User: The target is a VapC family toxin from a type II toxin-antitoxin system in Spirosomataceae, and the binder is a nanobody.

Target sequence: MIYFDTDVLINYLIEQDSVKNQKAIQLYQEASKNGVFFCSLLCLQEAAFVLARLKVSANDIKTMVDGLMTSQTVNYDVVNYRRAIELARKIGFQNINDCIHTALAETHCKELYTFNQSDFKKIQKHTQLK

Starting design: QVQLQESGGGLVQPGGSLRLSCAASGRILSPEVMGWFRQAPGKGREFVASIDSTGSRTDYTDSVKGRFTISRDNAKNTMYLQMNNLKPEDTATYYCARALFPDGIIKESDVDHWGQGTQVTVSS

In silico complex, binder last:
Amino acid sequence: MIYFDTDVLINYLIEQDSVKNQKAIQLYQEASKNGVFFCSLLCLQEAAFVLARLKVSANDIKTMVDGLMTSQTVNYDVVNYRRAIELARKIGFQNINDCIHTALAETHCKELYTFNQSDFKKIQKHTQLK
Amino acid sequence: QVQLQESGGGLVQPGGSLRLSCAASGRILSPEVMGWFRQAPGKGREFVASIDSTGSRTDYTDSVKGRFTISRDNAKNTMYLQMNNLKPEDTATYYCARALFPDGIIKESDVDHWGQGTQVTVSS
């Protein structure tokens, strides 16, 4: 399974940066075809908020987040949260959501896709994810 | 909300050609599929053709294959239907349609936005 962070999902769903949008489309189509696409309810929650700020209609937001759900979509649990807290203790609690994404990816996935390299460079030192 | 506006309908003789356009407002959403449906008088609305957001995947109903070509220009957020070798059976109101995350070929029930329709009449 491959964890798609919220930034990659947003760049898939709607074009803001043409290069990132084209890359995200390619990544999503390949992962979905191969049955390895993964995102969490935290990803969908964050995506819904950002899409609303980008003026996407409520009905379109609902359809898109519902369409990204799979039988593998999960929320984080106490074990994931404790792992995220340990990561945040090392890199800073201002990144707590990225730490939760990382903890979920460690549990369910082998890879994490992101376009936000600056935030995830700090986390990469403390995880075996790609 | 996305708004869809068709144009290009008209009266044409059998064997003639028309090109329909559908201008869409707003941003392109990658899970979208756009398409054309048509409705002849006294009949239900039927699928004609569809195209995905990238333009790479197209579907056609059997009766129009080889005669109609769907395309899109994403810089203009506009979809086209080139209709060649028109027959009287193609006479209908043609509707632009949009669906998100459809399962397979789009059905009328998958459509969340419709255009107002443009009349195509094939008659001598």

How does this design sit on the target?

Advisor: All structures and binding outcomes here come from computation, not measurement. Numbering runs sequentially along each chain, without an antibody scheme.

In the nanobody's CDR1 loop, Arg27 rests against target Ile14, and Leu29 against Ile14, Asp60 and Met64. Binder Ser30 hydrogen-bonds to the backbones of target Tyr12 and Leu13, touching both residues and Ile25. Binder Pro31 contacts target Tyr12, Leu13 and Met64.

CDR3 meets a target helix. Binder Arg98 forms a salt bridge with target Asp60, which also lies near the binder's like-charged Asp112. Binder Leu100 touches target Asp60 and Thr63, while binder Phe101 covers Met64, Gly67 and Leu68.

User: Taking that as the reference, what does S30N + P31K do?

Advisor: It is expected to hurt badly. The variant has no reliable pose, so its contacts are unknown. Asparagine may disturb Ser30's hydrogen bonding, and lysine may bring a charge to the nonpolar surface beneath Pro31, but their effects cannot be separated.

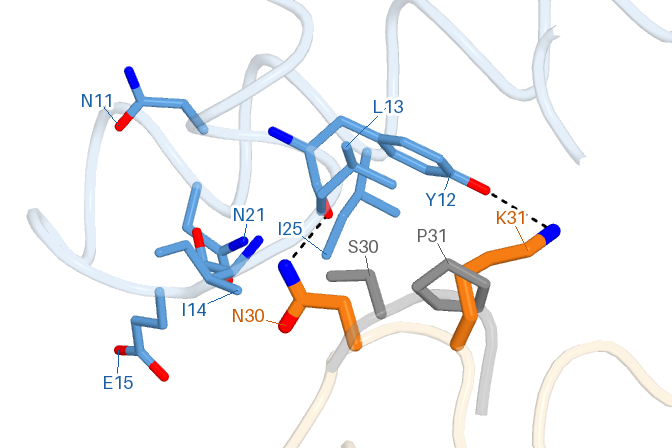
S30N + P31K near target Tyr12, Leu13 and Ile25, with old side chains gray, new ones orange and target residues blue. The close-ups each come from a single predicted structure, whose polar contacts are dashed; the description keeps to bonds found in a majority of the models.

User: And P31L alone?

Advisor: A large loss is expected, again without a dependable pose. Leucine is nonpolar enough for target Leu13 and Met64, so hydrophobicity seems insufficient. Proline's compact ring restrains the backbone and may hold CDR1 in shape.

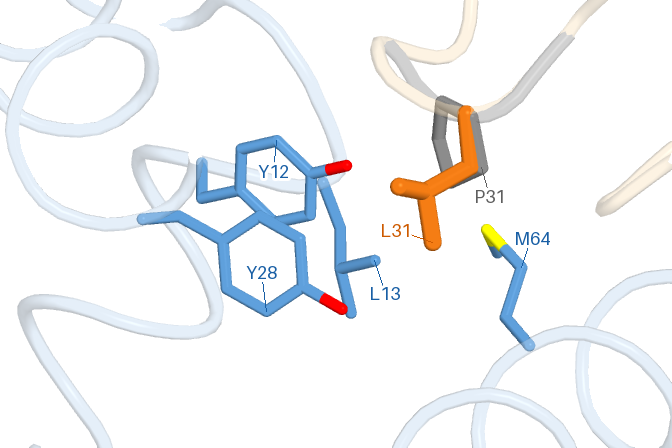
P31L laid onto the earlier design's pose, near target Tyr12, Leu13 and Met64.

User: What about L29I + L100F?

Advisor: This pair is expected to hurt severely, and the model cannot place it convincingly. Both leucines lie against target Asp60. Isoleucine branches closer to the backbone and phenylalanine adds a rigid ring, so either could spoil the fit.

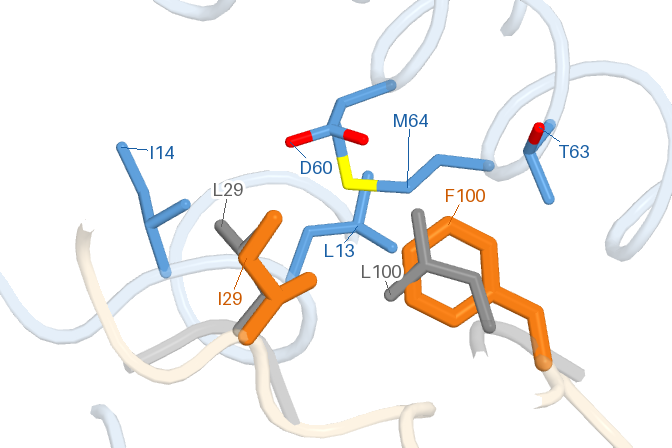
L29I + L100F with target Ile14, Asp60, Thr63 and Met64.

User: How does L100Q fare?

Advisor: Expect it to hurt considerably. Glutamine could in principle hydrogen-bond with target Asp60 or Thr63, Leu100's partners, yet no trustworthy pose emerges. This CDR3 position probably needs nonpolar packing despite its polar neighbours.

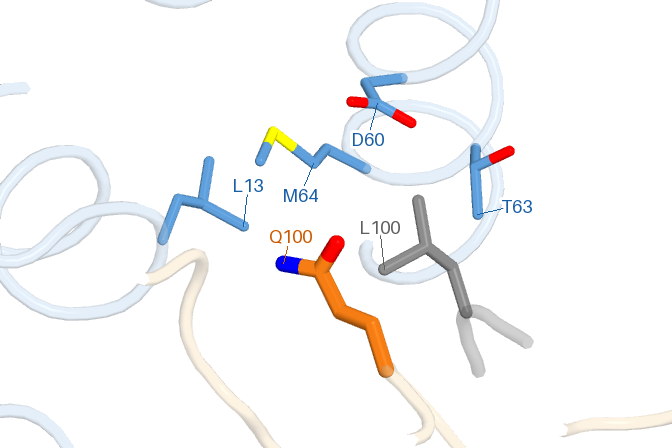
L100Q beside target Asp60, Thr63 and Met64.

User: What happens with R27S + L100I?

Advisor: Predicted binding is essentially unchanged, so the reference stays. Binder Ser27 still touches target Ile14, as arginine does. Binder Ile100 keeps Asp60 and Thr63 and adds Met64, while Pro31 loses target Tyr12. Arg27's charge appears dispensable here, and position 100 accepts a leucine isomer in this pairing.

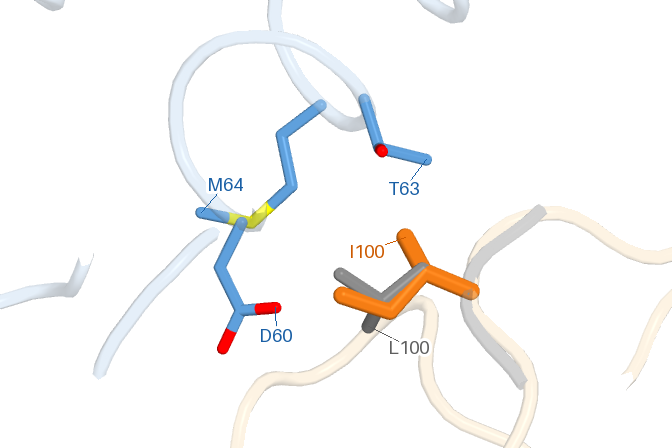
L100I beside target Asp60, Thr63 and Met64.

User: And R27K + L29G?

Advisor: That is expected to hurt greatly, with no credible pose. Lysine preserves the positive charge, whereas glycine removes the side chain spanning target Ile14, Asp60 and Met64 and loosens the loop. Glycine is the likelier cause, though it is not isolated.

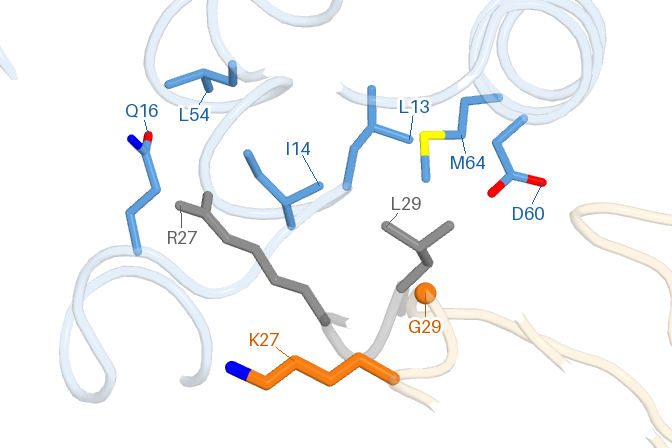
R27K + L29G near target Ile14, Leu54, Asp60 and Met64.

User: What does I28V + L29I give?

Advisor: Another steep drop in predicted binding, and an unresolved pose. Binder Ile28 only grazes target Leu13, Ile14 and Glu15, so suspicion falls on reshaping the more engaged Leu29. Still, Ile28 could be supporting the loop itself.

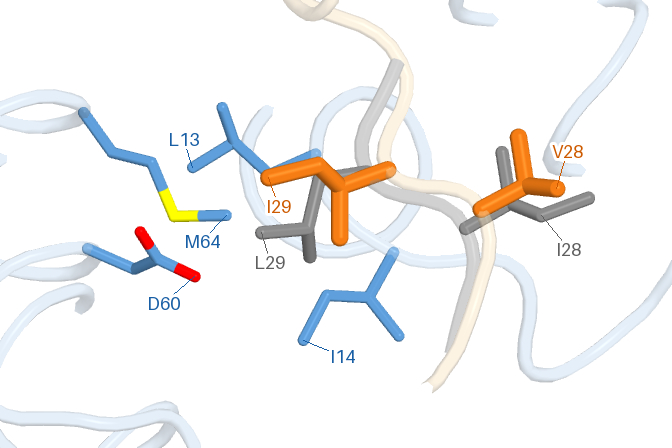
I28V + L29I near target Leu13, Ile14, Asp60 and Met64.

User: What about S30H?

Advisor: Histidine is expected to hurt substantially, leaving no reliable placement. Binder Ser30 sits close enough to hydrogen-bond with the backbones of target Tyr12 and Leu13. A ring may be too bulky for that approach.

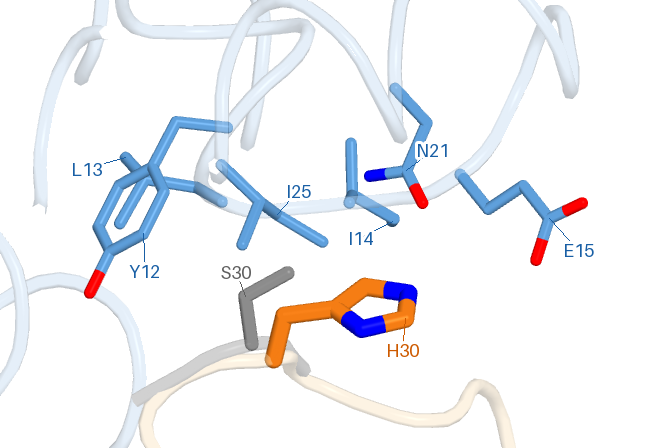
S30H among target Tyr12, Leu13, Asn21 and Ile25.

User: How about S30T + F101M?

Advisor: This variant is expected to help and becomes the reference. Binder Thr30 retains serine's hydrogen bonds and its contacts with target Tyr12, Leu13 and Ile25, while carrying an extra methyl group. Binder Met101 keeps target Met64 and Gly67 and trades Leu68 for Thr63. Elsewhere, binder Leu100 gains Met64 and Pro31 loses Tyr12.

Threonine may fill its space better, and flexible methionine may follow the helix more closely than a ring. Neither can be credited alone.

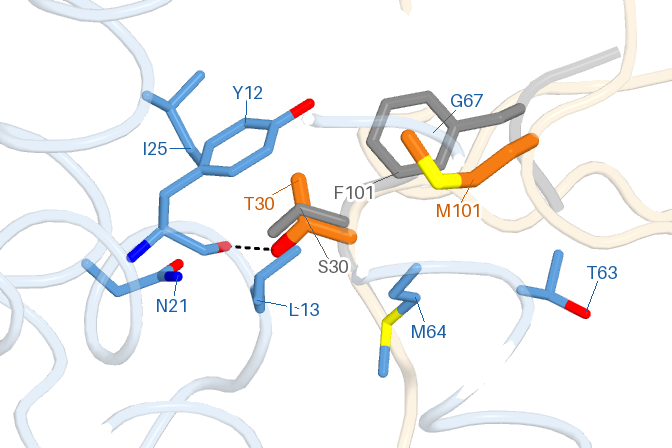
S30T + F101M with target Tyr12, Leu13, Ile25, Thr63, Met64 and Gly67.

User: From there, what does L29V + M101F do?

Advisor: It is expected to hurt heavily. In this reference, binder Leu29 touches target Ile14, Val56, Asp60 and Met64, but valine reaches only Val56 and Met64. Phe101 swaps target Thr63 back for Leu68, and Leu100 loses Met64. Binder Arg27 and Thr30 gain hydrogen bonds to the backbones of target Leu54 and Leu13 respectively, which apparently cannot offset the lost packing.

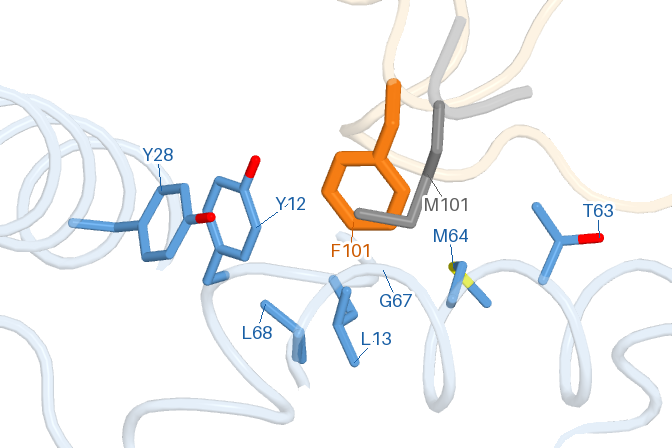
M101F near target Thr63, Met64, Gly67 and Leu68.

User: What is the effect of R98I?

Advisor: A major loss is expected, and the pose becomes uncertain. Isoleucine cannot make Arg98's salt bridge with target Asp60. Removing the positive charge may also leave repulsion between Asp60 and binder Asp112 unbalanced.

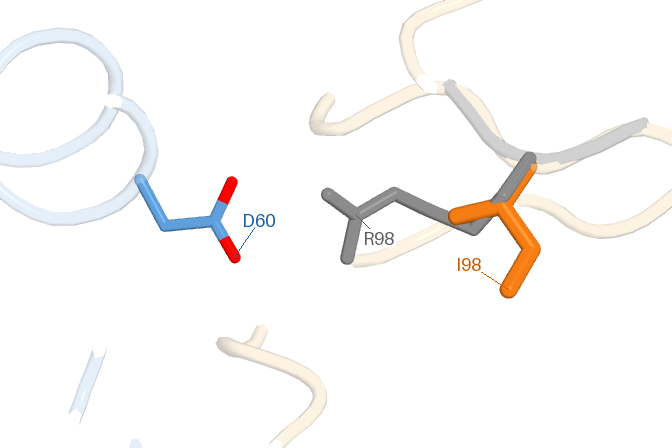
R98I laid onto the earlier design's pose, beside target Asp60.

User: And R27S + L100Y?

Advisor: Together they are expected to hurt badly, with no settled pose. Serine gives up the arginine that now touches target Ile14 and hydrogen-bonds to Glu15's backbone. Since Ser27 is tolerated alongside Ile100, the stronger suspect is tyrosine, which may crowd target Asp60, Thr63 and Met64.

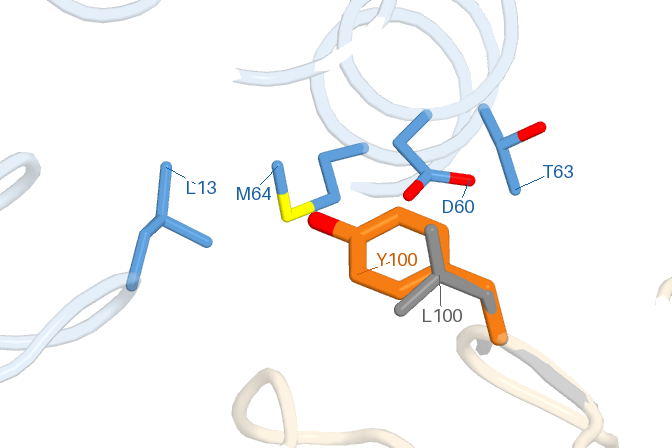
L100Y laid onto the earlier design's pose, near target Asp60, Thr63 and Met64.

User: What about L29I + M101A?

Advisor: This is expected to hurt a great deal, and no convincing complex results. Alanine removes most of the side chain covering target Thr63, Met64 and Gly67. Ile29 has now accompanied large losses with several different partners, which suggests it fits poorly.

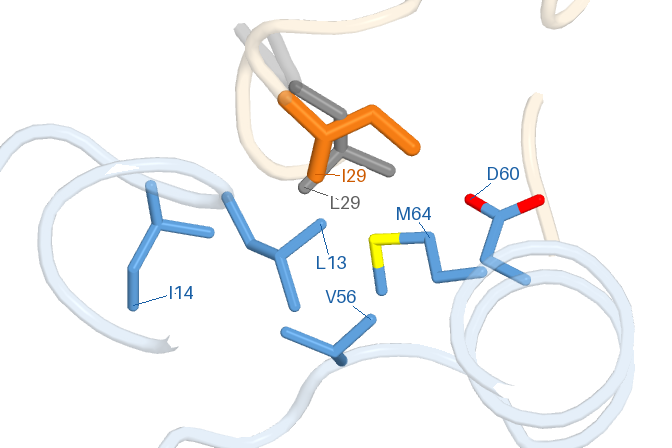
L29I among target Ile14, Val56, Asp60 and Met64.

User: What does R27Y do?

Advisor: It is expected to help, and is carried forward in the new reference. Arginine's contacts with target Ile14 and Glu15 give way to a different set. Binder Tyr27 lies against target Val56 and Asp60 and hydrogen-bonds with Ser57, including its backbone, and with Asp60. As the only replacement, it earns the credit, probably because it combines a ring for packing with a hydroxyl for hydrogen bonding.

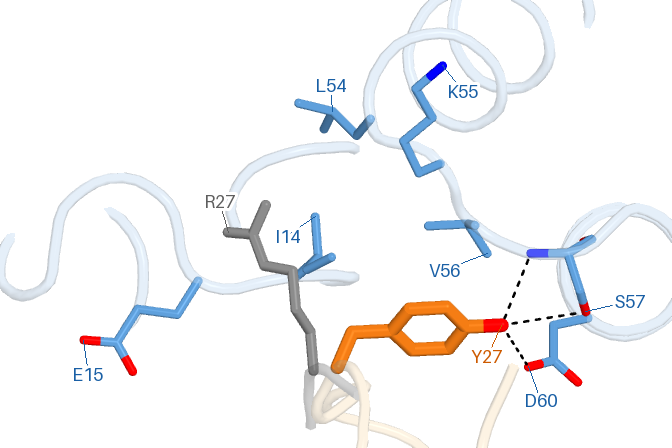
R27Y with target Ile14, Glu15, Val56, Ser57 and Asp60.

User: How does L29M + L100M compare?

Advisor: It is expected to hurt markedly. Binder Met29 keeps target Ile14, Val56 and Met64, exchanging Asp60 for Leu13. Met100 has the same partners as leucine, and Pro31 regains target Tyr12. These contacts do not explain so large a loss, though two flexible chains may be costlier to hold in place.

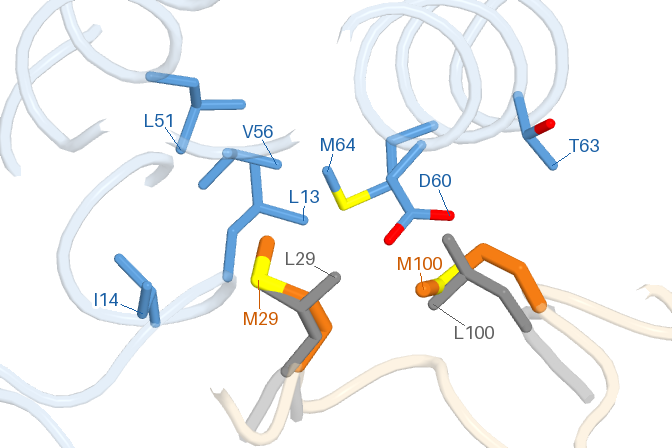
L29M + L100M near target Leu13, Ile14, Val56, Asp60, Thr63 and Met64.

User: And L29V + T30Y?

Advisor: Predicted binding falls sharply, and no pose can be trusted. Valine shortens the side chain at 29. Tyrosine replaces a threonine that, in this reference, hydrogen-bonds with target Asn21 as well as the Tyr12 and Leu13 backbones. Its ring may crowd that spot, but either replacement could be responsible.

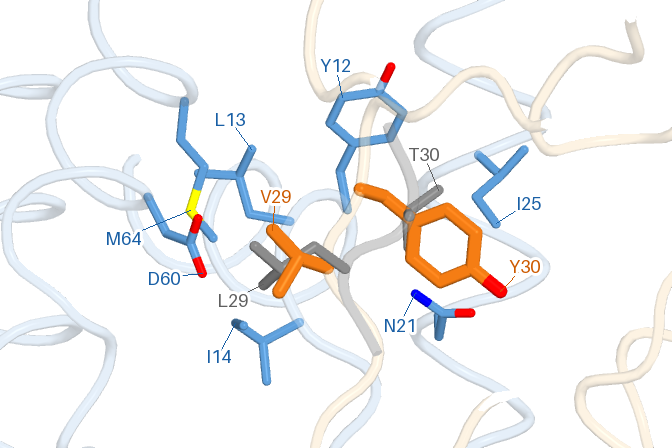
L29V + T30Y near target Tyr12, Leu13, Ile14, Asn21 and Met64.

User: What about L29V + M101V?

Advisor: The pair is expected to hurt severely. Binder Val29 holds target Ile14 and Met64 but loses Val56 and Asp60. Val101 makes no lasting contact, whereas methionine in this reference covers target Thr63, Met64, Gly67 and Leu68. Binder Pro31 also loses Leu13, and Leu100 loses Met64, despite a new backbone hydrogen bond between binder Ile28 and target Glu15. Both valines look too short.

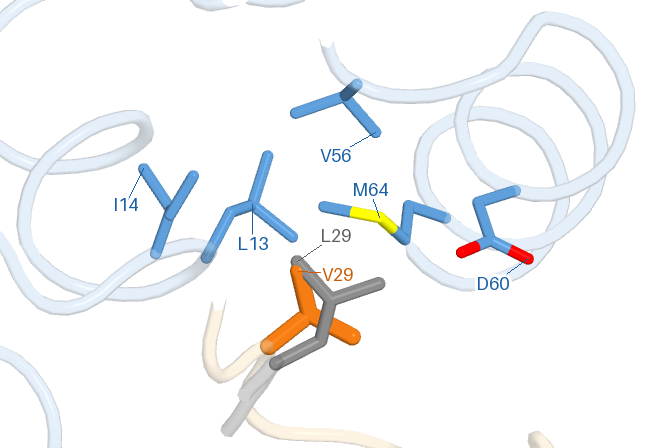
L29V among target Ile14, Val56, Asp60 and Met64.

User: Which design is best overall?

Advisor: The one carrying R27Y + S30T + F101M. It is predicted to bind far better than the start, with moderate confidence in the modelled interface.

Final design: QVQLQESGGGLVQPGGSLRLSCAASGYILTPEVMGWFRQAPGKGREFVASIDSTGSRTDYTDSVKGRFTISRDNAKNTMYLQMNNLKPEDTATYYCARALMPDGIIKESDVDHWGQGTQVTVSS

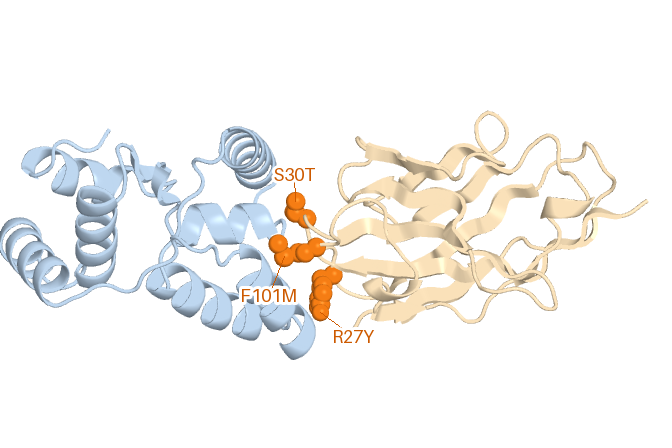
The whole final complex, with the target pale blue, the binder pale orange and side chains that differ from the start as orange spheres.

User: What does this target want from a binder?

Advisor: The predictions favor close nonpolar packing around target Leu13, Ile14 and Met64, with polar partners for Asp60 and the nearby backbone.

In CDR1, they favor Tyr27 reaching target Val56, Ser57 and Asp60, a small hydroxyl-bearing residue such as threonine at 30, and proline at 31. Leucine is preferred at 29, although every alternative there comes with a second replacement.

In CDR3, they favor Arg98 opposite target Asp60, leucine or perhaps isoleucine at 100, and a long nonpolar side chain such as methionine at 101.

They argue against removing the salt bridge, replacing Pro31, or putting a ring at 30 or glutamine at 100. On the less direct evidence of paired replacements, they also discourage aromatics at 100, short side chains at 101, and shortening or reshaping Leu29.